# A minibinder against an ECF sigma factor, one change at a time

The starting design is a 63-residue minibinder that sits against its target mainly through its fourth helix. The target is an RNA polymerase sigma-70 factor of the ECF subfamily, from Verrucomicrobiae.

Target sequence: MPDADAAAMQRLAKGDDLALNEIMARWQDRLAAFLWHMTHDHTTAGDLAQETFVRLYQHRHRYRPQAAFSSYLFRIARHLLANHWRWQKRHPAASLDSLTEGGLDQPATTQAPDESLSQAETAREVQRAIASLPNELREALVLFTYQDLGYRQMADILDCSEKAVETRLYRARQLLKEKLANLAQG

Starting design: SDEMLRQAGLNPEGYRQAMRILSPAERREFERAVREGDRETVRRLIQPFKDLRLYYQLQGMIR

Predicted structure:
């Protein structure tokens, strides 16, 4: 329902601050999931999601209704994510501490095996493999796979051609196949 | 419906694949959660499907 988000943004721009609550109710979980897939740190993902909505509010007059709201929202989130990665590069000691708290290492491999445990282990290994991707490939993979966005929207969000989207997805998938090869044996 | 797809973050084919993986009890819980706007339950039921879907796609087992 793209028109509901556009209508809420117009109300927000006219001073109806309650429209932000409607937008957050529709998008908060999905945005946080994207940011978690990119950071693998629940605290960082939550902080970036909150800042995304702050930026959305601050720039509420800039939204153009002909553009998909999801594209606008994810462009803001992506910008903040890039700033976060630049900050991490300048502060390596702080980033190392954050990585150990990411929550990716919650194995239950010592339990008796059954079907649900095997699926949970597969899901965790998929996330570890995604976390190992270069950021540009990971962004494309996450938008396509977890946000179910099409190539045109992704090209808008990523500020690249649809061909570049296709190429990034291809490379991401090849790397993931390599990283996950051992799960297929076992 | 279009609202169920939006809340799950799935296209029509993805929705069909997710419903094949959920147990009958989980499908009933999902449908209730969509009707009632219980976004946390929708997210909880769908997130592991998306991880597994990616894995099976990489193995050439599904599209």
């Amino acid at each position: 329902m793209p028109d509901a988000d556009a209508a809420a943004m117009q109300r927000l721009a006219k001073g109806d601050d309650l429209a932000l609550n409607e937008i957050m109710a529709r998008w908060q979980d999905r945005l946080a999931a994207f940011l978690w897939h990119m950071t693998h740190d629940h605290t960082t993902a939550g902080d970036l999601a909150q800042e995304t909505f702050v930026r959305l509010y601050q720039h509420r007059h800039r939204y153009r209704p002909q553009a998909a709201f999801s594209s606008y929202l994810f462009r803001i989130a992506r910008h903040l994510l890039a700033n976060h990665w630049r900050w991490q590069k300048r502060h390596p000691a702080a980033s190392l501490d954050s990585l150990t708290e990411g929550g990716l290492d919650q194995p239950a491999t010592t339990q008796a095996p059954d079907e649900s445990l095997s699926q949970a282990e597969t899901a965790r290994e998929v996330q570890r493999a995604i976390a190992s991707l270069p950021n540009e490939l990971r962004e494309a993979l996450v938008l396509f796979t977890y946000q179910d966005l099409g190539y045109r929207q992704m090209a808008d969000i990523l500020d690249c051609s649809e061909k570049a989207v296709e190429t990034r997805l291809y490379r991401a998938r090849q790397l993931l196949k390599e990283k996950l090869a051992n799960l297929a044996q076992g | 419906s279009d609202e169920m797809l939006r809340q799950a973050g799935l296209n029509p084919e993805g929705y069909r694949q997710a419903m094949r993986i959920l147990s009958p009890a989980e499908r009933r819980e999902f449908e209730r959660a969509v009707r009632e706007g219980d976004r946390e339950t929708v997210r909880r039921l769908i997130q592991p499907f998306k991880d597994l879907r990616l894995y099976y796609q990489l193995q050439g087992m599904i599209r």

All structures and binding outcomes here are computed, and none has been checked by experiment.

Along that fourth helix, the binder's Leu52, Leu54, Tyr55 and Leu58 rest against target helices, while its Arg39, Gln47, Lys50, Asp51 and Arg53 make polar contacts. Each variant is made from the best design so far, called the incumbent, and compared with it.

## 1. Gln59 to Met

Q: What happens when the binder's Gln59, late in helix 4, becomes Met?

A: Predicted binding is reduced. Gln59 only grazes the target's Ala184, yet with methionine the binder has no reliably modelled position. This edge site may suit a polar side chain, but so faint a contact does not explain the loss.

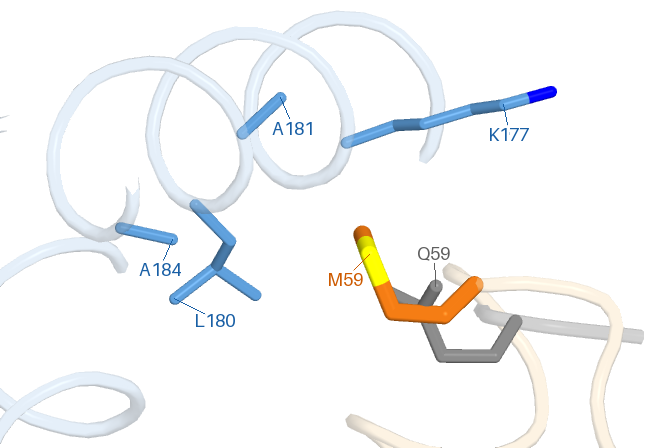
Gln59 to Met near the target's Lys177, Leu180 and Ala184, with the old side chain gray, the new one orange and target residues blue. The close-ups each come from a single predicted structure, whose polar contacts are dashed; the discussion ignores those that don't recur across predictions.

## 2. Glu40 to Tyr

Q: How does the binder fare with Glu40, in helix 4, changed to Tyr?

A: Predicted binding is essentially unchanged, and the incumbent stays. Glu40 brushes the target's Asp29, whereas tyrosine finds no lasting partner. The binder's Tyr55 also loses its contact with target Leu183. Position 40 seems to contribute little with either residue.

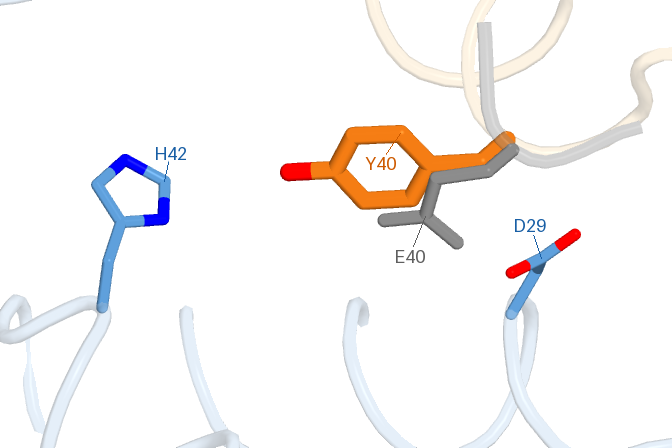
Glu40 to Tyr by the target's Asp29 and His42, with the old binder laid onto the new pose.

## 3. Leu52 to Asn

Q: What follows from changing the binder's Leu52, in helix 4, to Asn?

A: The variant is predicted to bind more weakly. Leucine lies against the target's Gln119 and Thr122, polar residues that also offer carbon surfaces for packing. Asparagine is similar in size but probably covers those surfaces poorly, and the arrangement of the complex becomes uncertain.

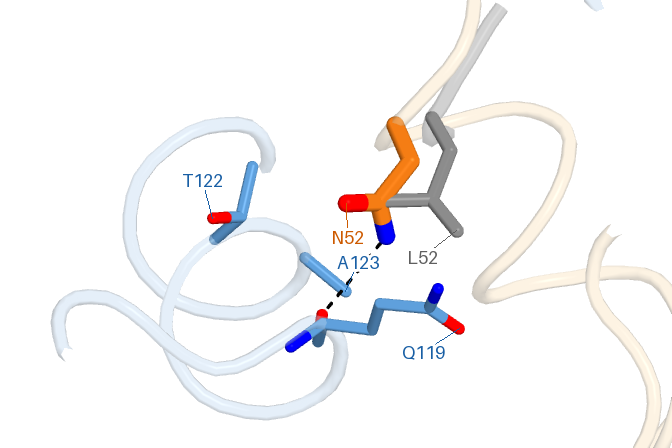
Leu52 to Asn beside the target's Gln119, Thr122 and Ala123.

## 4. Asp51 to Lys

Q: What is the effect of changing the binder's Asp51, in helix 4, to Lys?

A: It ranks far lower. Aspartate fits against the target's Ala123 and Gln127 and forms hydrogen bonds with Gln127 and Tyr146. With lysine, no dependable binding mode emerges. The site likely needs a compact hydrogen-bond acceptor, and lysine is long, positive and only a donor.

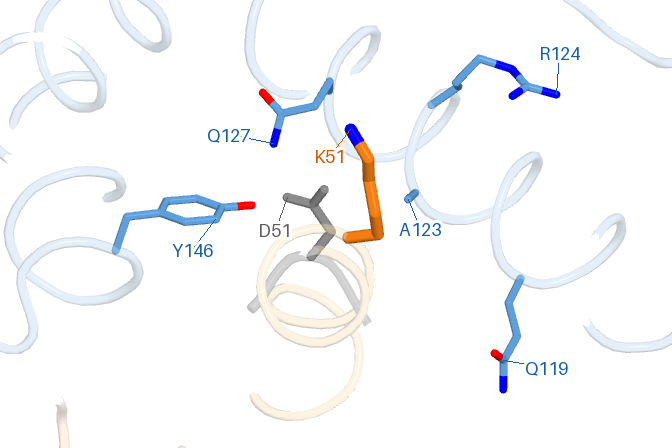
Asp51 to Lys, laid onto the earlier pose, among the target's Ala123, Arg124, Gln127 and Tyr146.

## 5. Leu58 to His

Q: How does the variant with Leu58 changed to His in helix 4 compare?

A: It is expected to be a much weaker binder. Leu58 nestles among the target's Arg173, Leu176 and Lys177, where the carbon stems of the charged residues can serve as nonpolar walls. Histidine's polar ring is probably costly to bury there, and the binder's placement becomes doubtful.

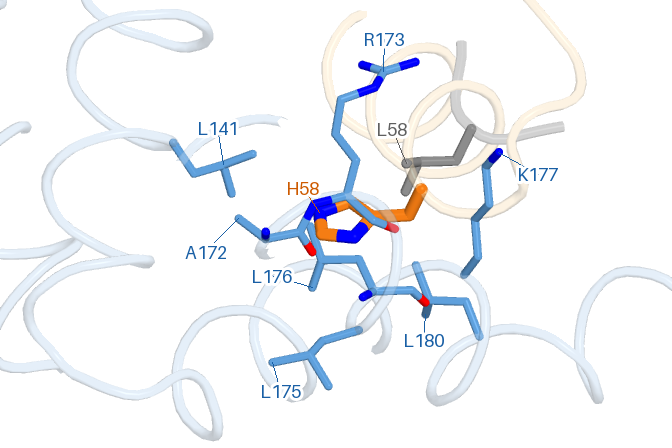
Leu58 to His, laid onto the earlier pose, with the target's Arg173, Leu176 and Lys177.

## 6. Gln47 to Lys

Q: What happens when the binder's Gln47, in helix 4, becomes Lys?

A: The variant ranks lower. Gln47 forms a hydrogen bond with the target's His37, while the lysine variant cannot be positioned with confidence. A neutral amide can both donate and accept hydrogen bonds, which may suit histidine better than a longer, charged side chain does.

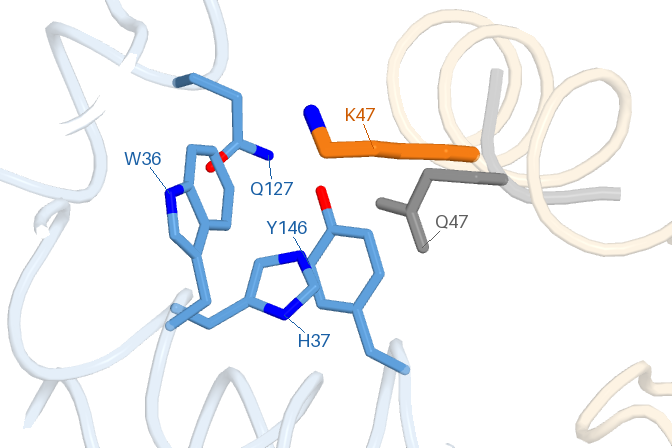
Gln47 to Lys near the target's Trp36 and His37.

## 7. Leu54 to Tyr

Q: What comes of changing the binder's Leu54, in helix 4, to Tyr?

A: Predicted binding is sharply reduced. Leucine occupies a mostly nonpolar patch formed by the target's Ile130, Leu141 and Thr145. Tyrosine brings a larger, rigid ring with a hydroxyl at its tip, plausibly a poor fit for that space. The modelled complex is no longer trustworthy.

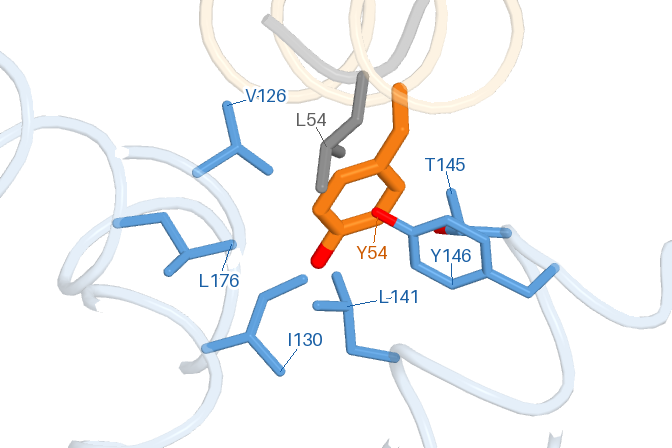
Leu54 to Tyr, laid onto the earlier pose, among the target's Ile130, Leu141 and Thr145.

## 8. Arg39 to Gln

Q: How does the binder fare when Arg39, early in helix 4, becomes Gln?

A: It is predicted to bind more weakly. Arg39 makes a salt bridge with the target's Asp29, and without it the binder's orientation is uncertain. Glutamine is shorter and uncharged, so the likely cost is the lost attraction to this acidic residue.

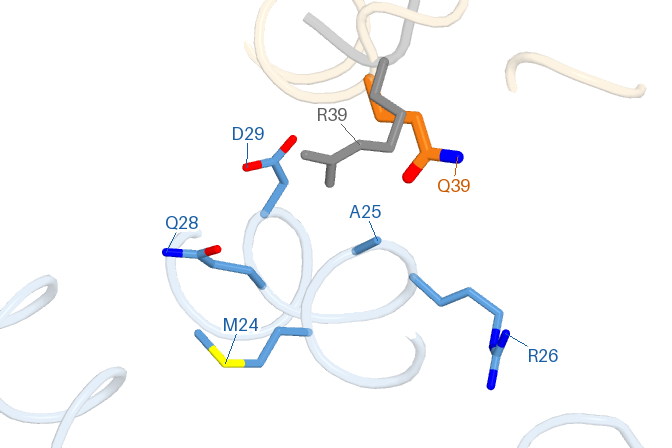
Arg39 to Gln near the target's Ala25, Arg26 and Asp29.

## 9. Leu54 to His

Q: What is the effect of changing the binder's Leu54 to His?

A: This variant ranks far lower. Leucine's fit against the target's Ile130, Leu141 and Thr145 again gives way to an unreliable model. Histidine is smaller than tyrosine, so bulk alone is an unlikely explanation. Both are flat rings bearing polar atoms, which suggests that the patch prefers a branched aliphatic side chain.

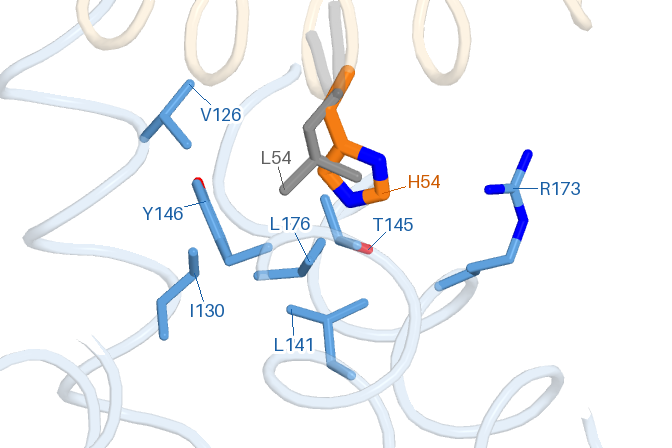
Leu54 to His, laid onto the earlier pose, among the target's Ile130, Leu141 and Thr145.

## 10. Ala8 to Leu

Q: What happens when the binder's Ala8, in helix 1, becomes Leu?

A: The variant is predicted to bind much more tightly and becomes the incumbent. Alanine has no steady contact, but leucine reaches the target's Asp29, and the binder's neighbouring Gln7 now rests against target Arg26. The longer side chain seems to give helix 1 a foothold, even though its partner is charged.

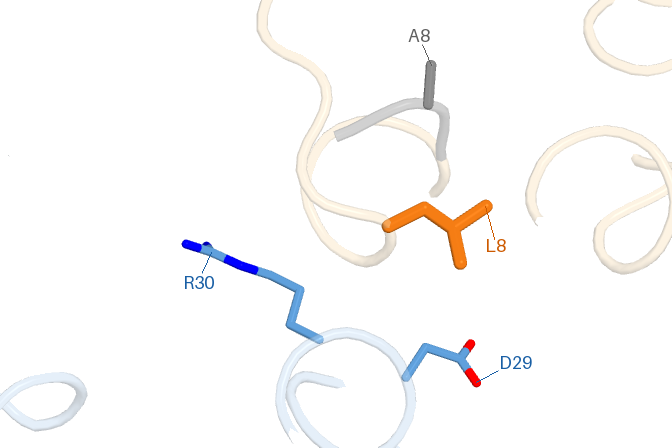
Ala8 to Leu by the target's Asp29 and Arg30, with the old binder laid onto the new pose.

## 11. Glu26 to Asp

Q: What follows from changing the binder's Glu26, in helix 3, to Asp?

A: Predicted binding is improved, and Asp26 is carried forward with Leu8. Either acid only skims the target's Gln119. The difference appears nearby, where the backbone of the binder's Ser23 gains a hydrogen bond to Gln119. Keeping the charge on a shorter side chain may let this loop settle closer.

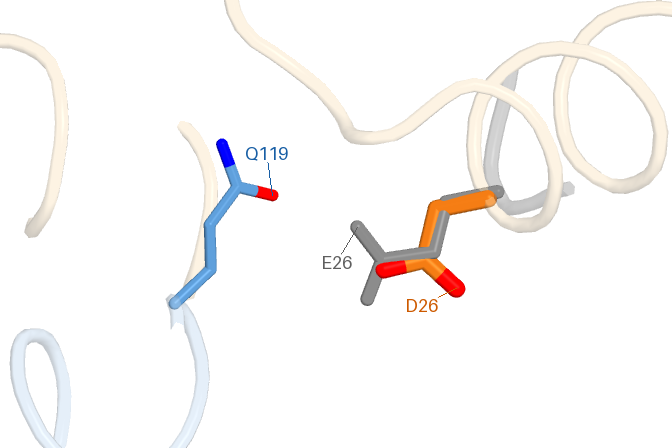
Glu26 to Asp beside the target's Gln119.

## 12. Tyr56 to Phe

Q: How does the variant with Tyr56 changed to Phe in helix 4 compare?

A: It is expected to be a weaker binder. Tyr56 lightly touches the target's Gln119, and phenylalanine keeps no regular contact. The two differ only by a hydroxyl, so that group probably helps beside the target's amide, although the incumbent shows no steady hydrogen bond there.

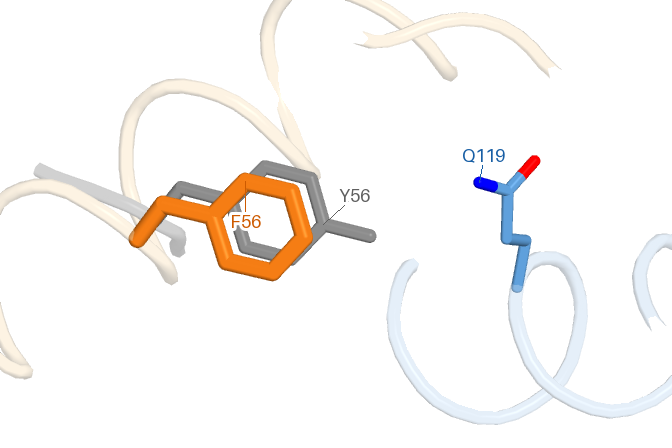
Tyr56 to Phe beside the target's Gln119.

## 13. Arg6 to Lys

Q: What comes of changing the binder's Arg6, in helix 1, to Lys?

A: It ranks about the same, so Arg6 is kept. Both residues make only glancing contact with the target's Arg30. The change preserves the positive charge, and arginine's particular shape appears to matter little here.

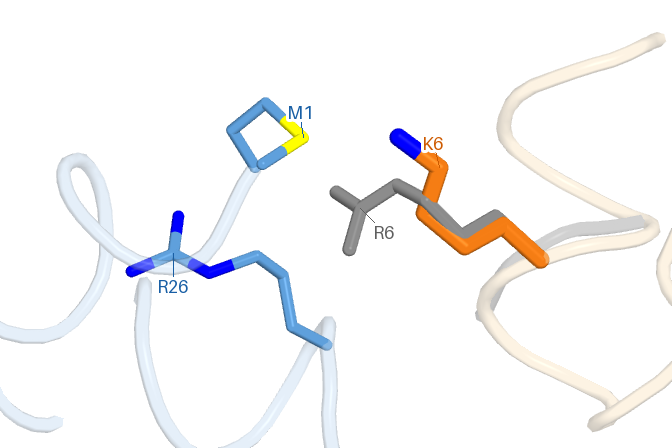
Arg6 to Lys near the target's Met1 and Arg26.

## 14. Leu8 to Thr

Q: What happens when the binder's Leu8 becomes Thr?

A: Predicted binding is greatly reduced. Threonine loses leucine's contact with the target's Asp29, and the binder's Gln7 comes away from target Arg26. New packing between the binder's Gln47 and target His37 does not compensate. Like alanine, threonine is probably too short to bridge the gap.

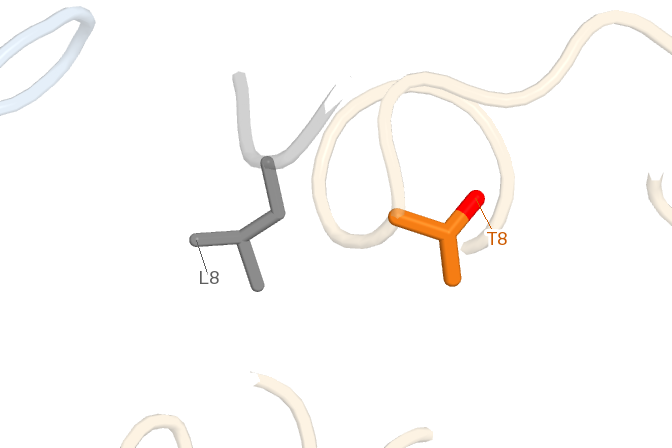
Leu8 to Thr, with the old binder laid onto the new pose and no target residue close enough to draw.

## 15. Arg53 to Asn

Q: How does the binder fare with Arg53, in helix 4, changed to Asn?

A: It is predicted to bind far more weakly. Arginine forms a salt bridge with the target's Asp148 and a hydrogen bond to the backbone of Thr145. Short, neutral asparagine holds neither. The contacts made by the binder's Gln7, Leu8 and Ser23 vanish too, suggesting that Arg53 helps position the whole binder.

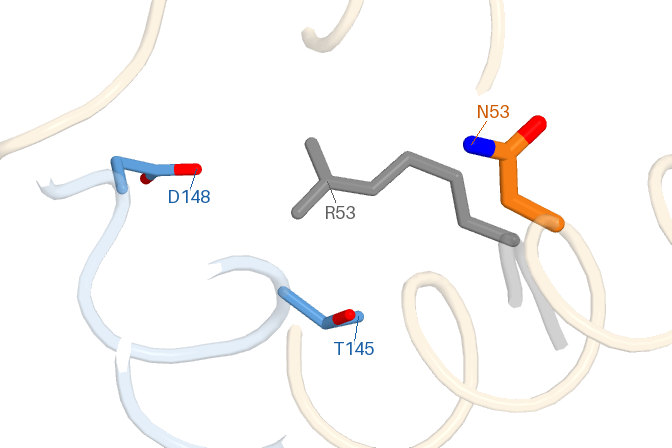
Arg53 to Asn near the target's Thr145 and Asp148.

## 16. Gln7 to Glu

Q: What is the effect of changing the binder's Gln7, in helix 1, to Glu?

A: Predicted binding stays about level, and Gln7 remains. Both residues lie against the target's Arg26. Glutamate offers an opposite charge but forms no salt bridge, so this contact seems to depend on the shape the two side chains share.

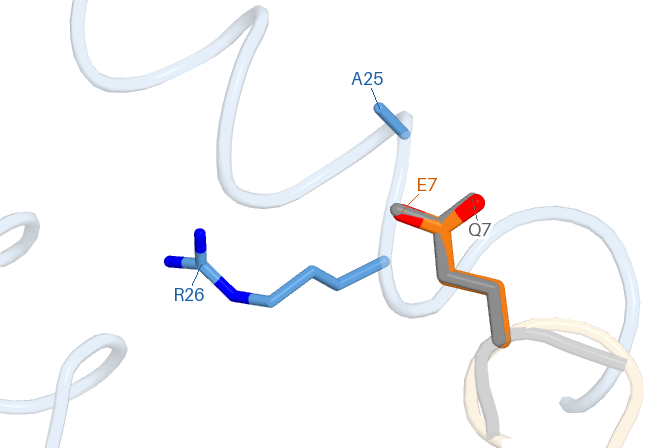
Gln7 to Glu beside the target's Ala25 and Arg26.

## 17. Pro48 to Lys

Q: What follows from changing the binder's Pro48, in helix 4, to Lys?

A: The variant ranks higher and becomes the incumbent. Proline just brushes the target's Ala123. Lysine stretches along target Gln119 and Ala120 and forms a hydrogen bond to the backbone of Ser116, while the binder's Asp26 also gains a hydrogen bond to Ser116. A long stem with a donor at its tip seems well suited to this surface, and removing proline may also steady the helix.

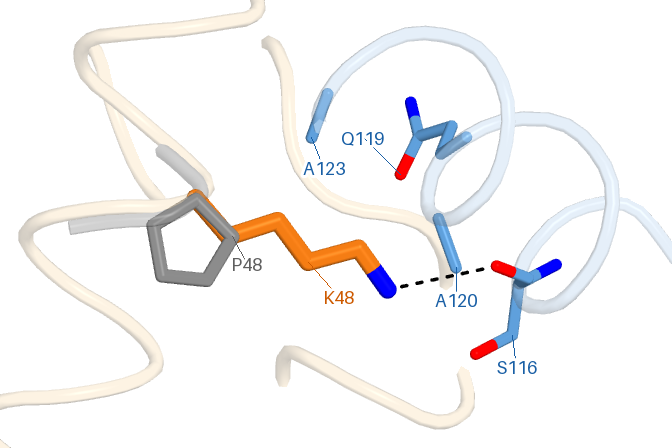
Pro48 to Lys with the target's Ser116, Gln119, Ala120 and Ala123.

## The final design

The best design combines Ala8 to Leu, Glu26 to Asp and Pro48 to Lys. It is predicted to bind much more tightly than the start, with a confidently modelled interface.

Final sequence: SDEMLRQLGLNPEGYRQAMRILSPADRREFERAVREGDRETVRRLIQKFKDLRLYYQLQGMIR

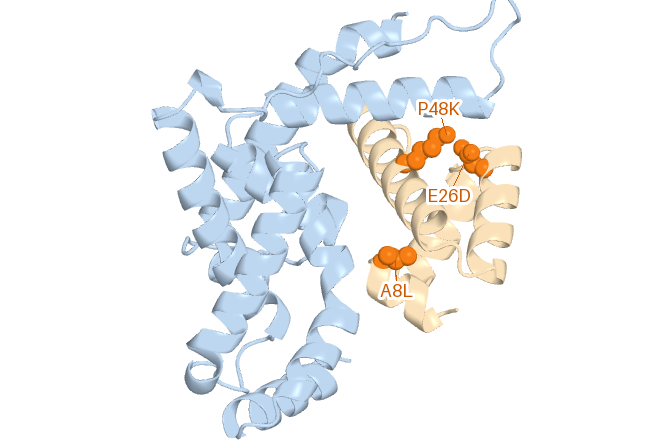
The whole final complex, with the target pale blue, the binder pale orange and the side chains that differ from the start as orange spheres.

## What this target wants from a binder

The predictions favor a nonpolar face on the binder's helix 4, with leucine at 52 against target Gln119 and Thr122, at 54 against Leu141 and Thr145, and at 58 against Arg173, Leu176 and Lys177. The binder's Tyr55 also packs extensively and its Lys50 contacts target Tyr146 and Asp148, though neither was varied.

Around that face, they favor matched polar groups: the binder's Asp51 for target Gln127 and Tyr146, and its long, positive Arg39 and Arg53 for target Asp29 and Asp148. Glutamine is preferred at binder positions 47 and 59, as is tyrosine at 56, which forms a hydrogen bond with target Gln119 in the final design.

At the edges, side-chain length appears to matter. The predictions favor leucine at binder position 8 to reach target Asp29, and lysine at 48 with the shorter aspartate at 26 near target Ser116 and Gln119. Positions 6, 7 and 40 tolerate the changes tried.

The binder changes to avoid, by these predictions, are polar residues or polar rings in place of the helix 4 leucines, lysine at 47 or 51, neutral amides at 39 or 53, and a short side chain at 8.